# Substitutions in a nanobody designed against a Pasteurella atlantica DUF6572 protein

The target was a DUF6572 domain-containing protein from Pasteurella atlantica, possibly just one domain of it.

Target sequence: MNKNNIVIDFIATNAKTKRTILVILYDLEFDGKNEYLIFLQDKLNSYLHIIETKEIQKYYENTKNNRGYEIRIVFKYMPNEECIKFLDLVKDFLKNEDIEFSYEVFS

The site lay mostly on β-strands, where the target's hydrophobic F10, I21, V23 and L25 were joined by charged R72 and E104. It also took in the loop at A15 and K16.

Starting nanobody: EVQLVESGGGQVETGGSLRLSCQASGSISSINAMAWFRQRPGKEREFVATIDYGVGSTTYGSSVKGRFTISRDNAKSTVYLQMNSLKPEDTAVYYCYALGYGSSSWGQGTQVTVSS

Numbering is sequential along each chain, with no antibody scheme applied. All structures and binding outcomes here were computational predictions, not experimental measurements. Each step was made on, and compared with, the best design so far, called the template.

## Step 1: A33G

A33G in CDR1 ranked worse. Alanine had only grazed target F10 and A12, yet glycine left no reliable binding geometry. Extra backbone flexibility may have mattered more than the lost contact.

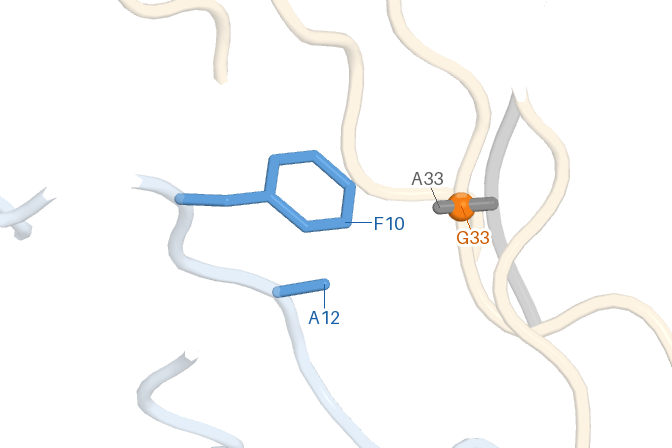
A33G beside target F10 and A12, with the old side chain gray, the new one orange and target residues blue. Each close-up shows one of several predicted models, with close polar atoms joined by dashes; the discussion ignores those that don't recur across predictions.

## Step 2: G54V

G54V in CDR2 improved predicted binding and entered the template. Glycine had scarcely reached target A15, whereas valine packed against both T13 and A15, probably filling spare room. In CDR1, N32 shifted from target N14 to T13, and A33 settled against target F10.

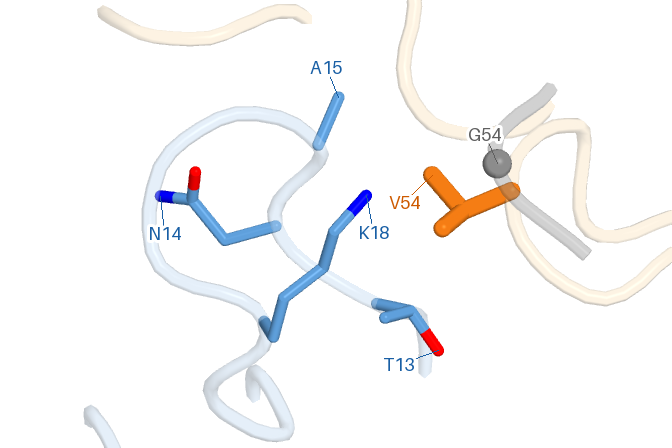
G54V with target T13, N14, A15 and K18.

## Step 3: Y101F+S104V

The CDR3 pair Y101F+S104V ranked lower. F101 kept tyrosine's contact with target K16 but lost N14. V104 reached target V74 and retained the backbone hydrogen bond to target E104, but lacked serine's hydroxyl bond. Framework F47 also left target F10. Either substitution could have been responsible.

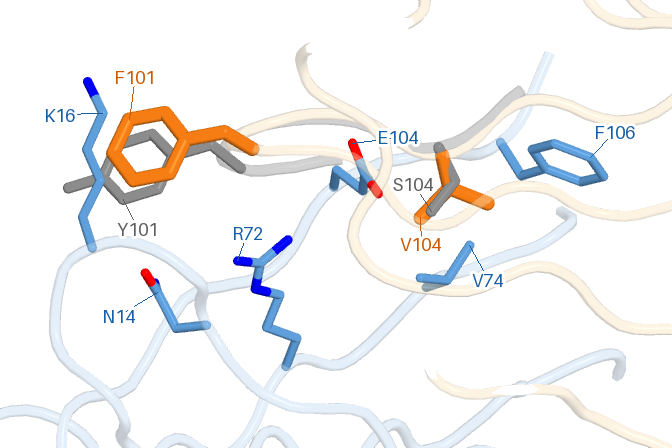
Y101F+S104V with target N14, K16, R72, V74, E104 and F106.

## Step 4: S104K

S104K was strongly disfavored by the calculation. Lysine might seem a natural partner for target E104, but it merely rested against it, forming no salt bridge and giving up serine's hydrogen bonding. A short hydroxyl side chain apparently suited the geometry better.

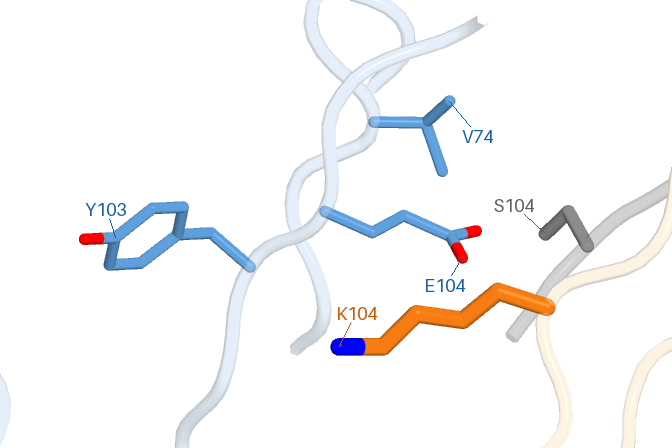
S104K with target V74, Y103 and E104.

## Step 5: N32S+L99V

N32S+L99V ranked better, and both were carried forward. S32 kept the hydrogen bond to the target's A15 backbone and packed on N14 instead of T13. V99 held target F10 but gave up leucine's reach to I21, V23 and R72.

Meanwhile, the backbones of binder Y101 and S103 gained hydrogen bonds to target N14 and R72, respectively, although binder S57 lost its bond to target N62. The smaller side chains may have let CDR3 sit closer, but their contributions were not separated.

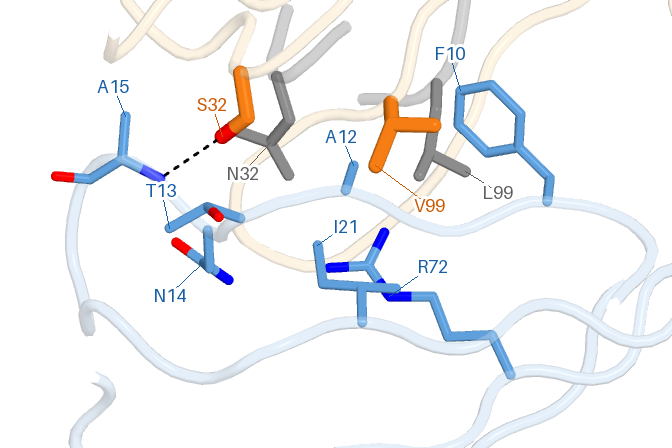
N32S+L99V with target F10, A12, T13, N14, A15, I21 and R72.

## Step 6: G100A+S104R

G100A+S104R ranked far lower. G100 had hydrogen-bonded through its backbone to target R72, and S104 to target E104, but the variant could not be placed with confidence. Given the lysine result, arginine was the likelier cause, though it was not tested alone.

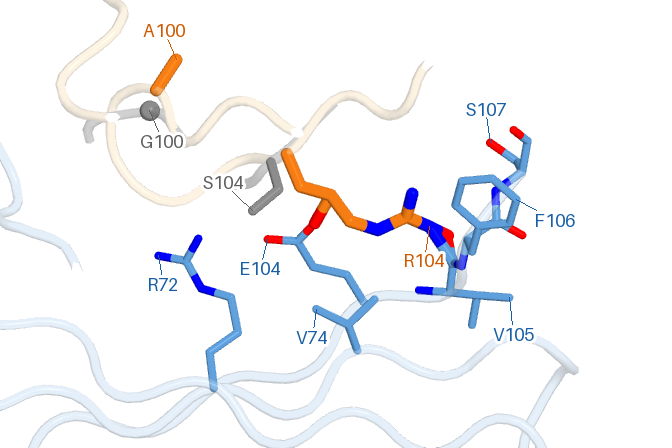
G100A+S104R with target R72, V74, E104, V105, F106 and S107.

## Step 7: D52Q+S104Y

Predicted binding was greatly reduced by D52Q+S104Y, and no dependable model of the complex emerged. The pair replaced short hydrogen-bonding residues: D52 in CDR2, then partnered with target Y60, and S104, partnered with target E104. Either longer side chain might have fitted poorly.

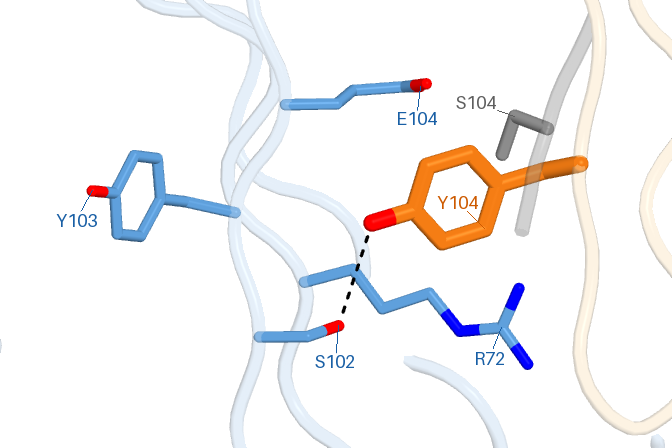
S104Y, from this pair, with target R72, S102, Y103 and E104.

## Step 8: Y101V+S103G

The calculation favored Y101V+S103G, which became the template. V101 preserved the backbone bonds to target N14 and R72 and the packing on K16, while losing A15. G103 kept the backbone bond to target R72. The contacts did not explain the gain, but showed that these bonds needed neither original side chain.

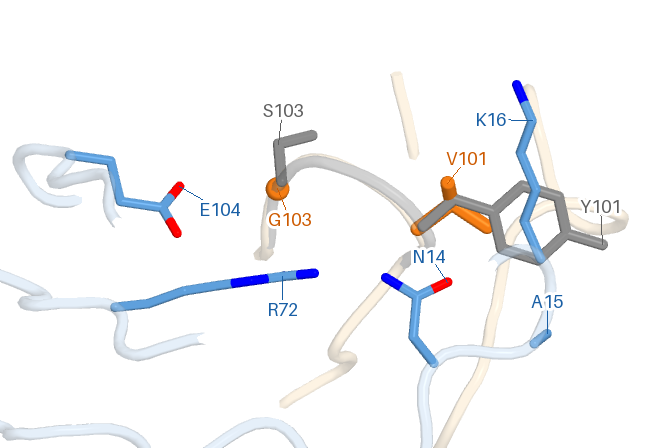
Y101V+S103G with target N14, A15, K16, R72 and E104.

## Step 9: S32T+Y97N

S32T+Y97N ranked much worse and gave no trustworthy pose. S32 had sat against target N14 and A15, and Y97 against target F10. Trading an aromatic ring for a small polar amide plausibly weakened the hydrophobic center, although threonine's added methyl could also have interfered.

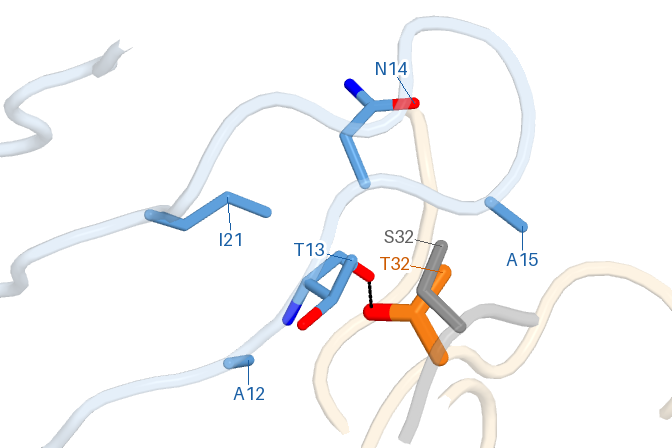
S32T, from this pair, with target A12, T13, N14, A15 and I21.

## Step 10: G103W

With G103W, the nanobody was predicted to bind more weakly. Tryptophan kept the backbone bond to target R72, but V101 lost its backbone bonds to target N14 and R72, and S104 its backbone bond to target E104. The large ring seemed to unsettle this version of CDR3.

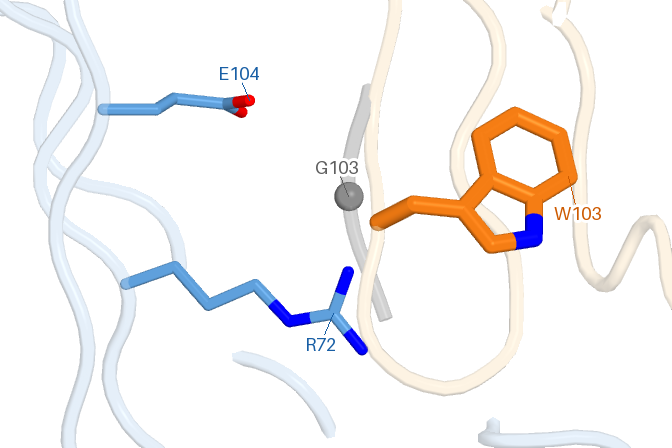
G103W with target R72 and E104.

## Step 11: S32G

S32G ranked lower. Serine had packed on target N14 and hydrogen-bonded to the A15 backbone, while glycine only brushed T13 and A15. A new contact between binder V99 and target A12 apparently did not make up for losing that polar anchor.

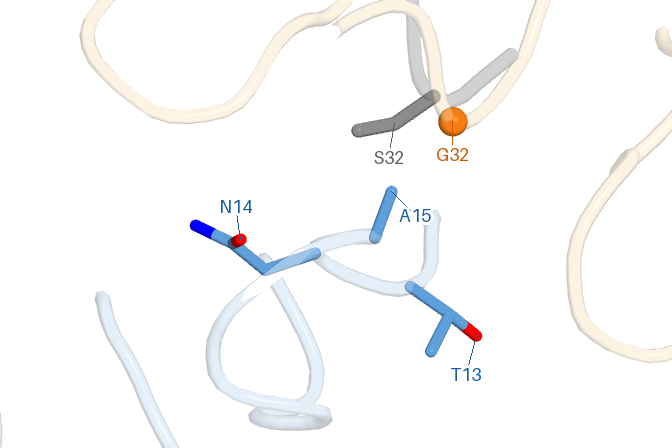
S32G with target T13, N14 and A15.

## Step 12: V55I

V55I in CDR2 left predicted binding essentially unchanged and was not kept. Both residues lay against target N62, so the extra carbon seemed to find nothing useful to cover.

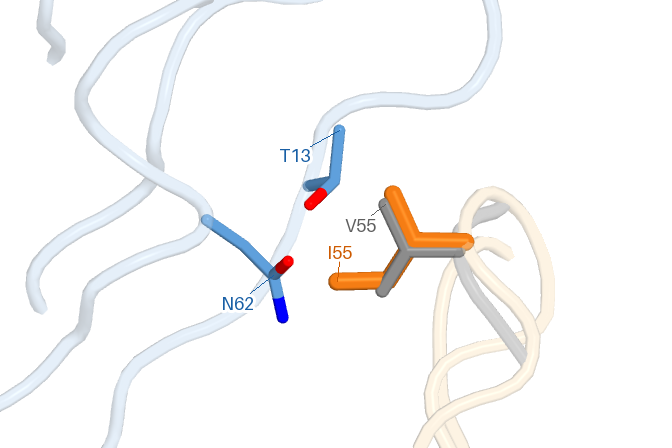
V55I with target T13 and N62.

## Step 13: G100F

G100F was predicted to bind more tightly and joined the template. The backbone bond to target R72 remained, and the ring made no contact of its own. Binder V101 regained target A15, while V99 lost a contact with target I21. The benefit may have been indirect, since replacing glycine restricts a loop's flexibility.

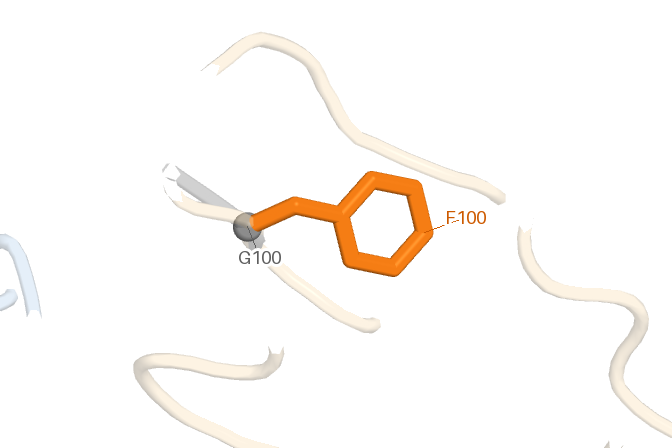
G100F, with no target residue close enough to draw.

## Step 14: D52G

D52G ranked far worse. In this template, aspartate hydrogen-bonded to the backbone and side chain of target T13, whereas glycine made no lasting contact. Binder S57 lost its restored bond to target N62, and V101 left target A15, suggesting that D52 helped seat the surrounding interface.

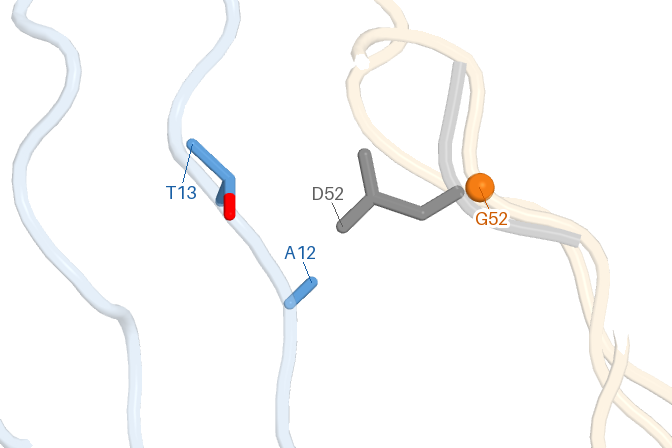
D52G with target A12 and T13.

## Step 15: V101R

V101R sharply reduced predicted binding. Arginine kept the packing on target K16 and the backbone bond to R72, but lost the bond to N14 and the contact with A15. Positive charge near that lysine and arginine was probably unwelcome, despite a new bond from binder S32 to the target's T13 backbone.

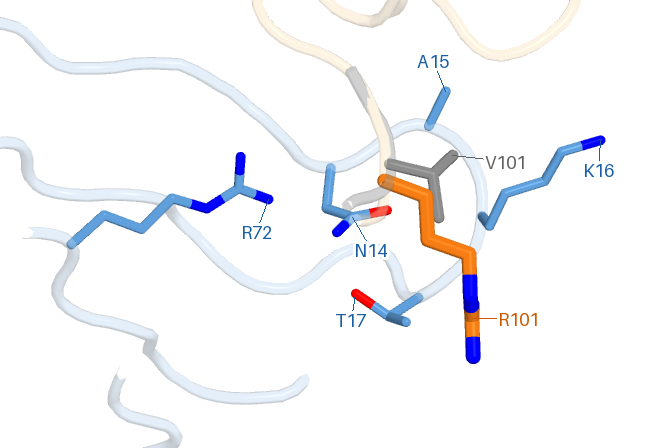
V101R with target N14, A15, K16, T17 and R72.

## Step 16: A33R+G102L

A33R+G102L was heavily disfavored, with no credible bound arrangement. A33 had packed on target F10, and G102 had barely met target R72. A long charged residue beside F10 could have been disruptive, as could leucine in place of a flexible CDR3 glycine.

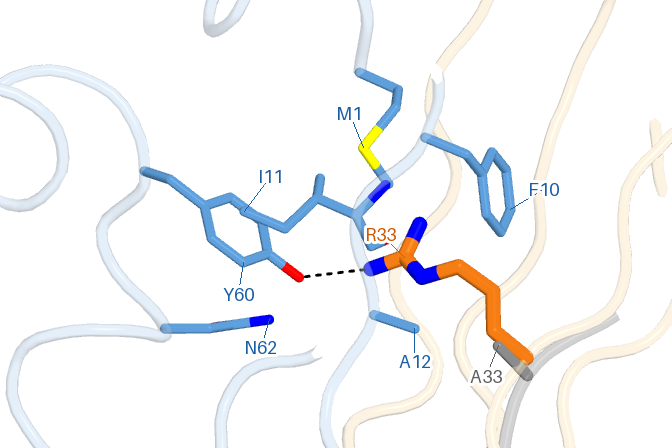
A33R, from this pair, with target M1, F10, I11, A12, Y60 and N62.

## Step 17: G103W

G103W, now made on the template containing F100, ranked about the same and was not adopted. The backbone bond to target R72 persisted, and only V101's packing on target A15 disappeared. Unlike in step 10, the neighboring hydrogen bonds survived, perhaps because F100 steadied the loop.

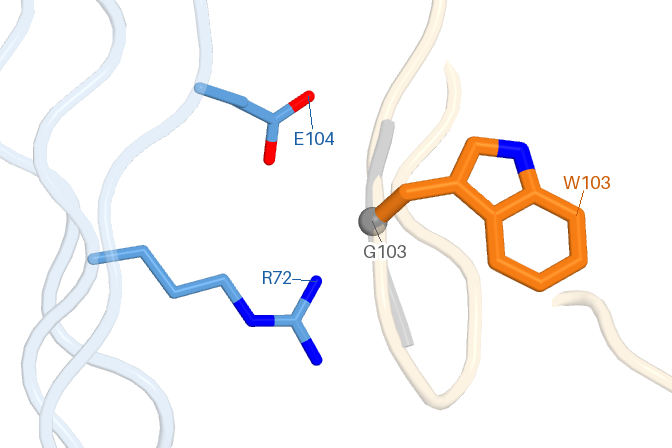
G103W with target R72 and E104.

## Step 18: T59V

Predicted binding hardly moved with T59V in CDR2, so threonine stayed. These similarly shaped residues both packed on target M1, suggesting that the hydroxyl contributed little.

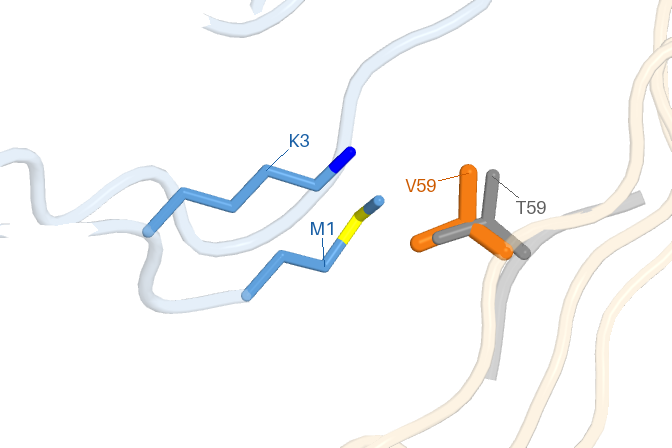
T59V with target M1 and K3.

## Step 19: Y97L+G103A

Y97L+G103A ranked far lower. L97 still touched target F10, A103 kept the backbone bond to target R72, and S104 even gained a bond to R72. The contacts did not account for the drop. Since position 103 had just tolerated tryptophan, losing the aromatic ring at 97 was the likelier explanation, though unproven.

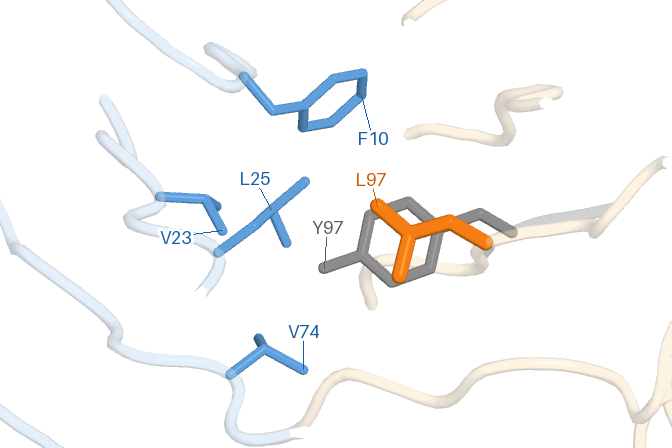
Y97L, from this pair, with target F10, V23, L25 and V74.

## The resulting design

The best design carried N32S+G54V+L99V+G100F+Y101V+S103G. It ranked far better than the start, with a confidently modelled interface.

Final nanobody: EVQLVESGGGQVETGGSLRLSCQASGSISSISAMAWFRQRPGKEREFVATIDYVVGSTTYGSSVKGRFTISRDNAKSTVYLQMNSLKPEDTAVYYCYAVFVGGSSWGQGTQVTVSS

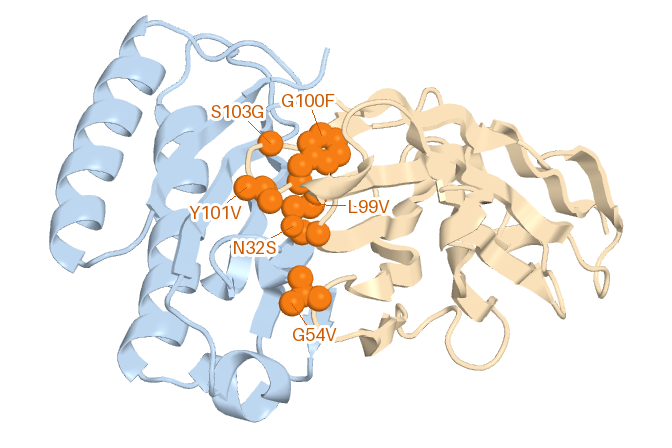
The final complex, with the target pale blue, the binder pale orange and side chains differing from the start as orange spheres.

## What this target wants from a binder

The predictions favored a hydrophobic cradle around target F10, formed by binder A33, A35, F37, F47, T50, Y97 and V99. Alanine was preferred to glycine at 33, and both pairs that replaced Y97 fared badly. Framework W106 covered target L25 and F106, and R45 formed a salt bridge with target D27, though neither was varied.

Around that center, the calculation favored short polar anchors: S32 for the target's A15 backbone, D52 for target T13 and S104 for target E104. It also preferred valine to glycine at binder position 54, against target T13 and A15.

CDR3 held target N14 and R72 through its backbone, and ranked best with F100, V101 and G103. Bulk at 103 brought no benefit, and its cost depended on the template. The clearest things to avoid, by these predictions, were glycine at 32, 33 or 52, arginine at 101 and lysine at 104, even with an acidic target residue next to it.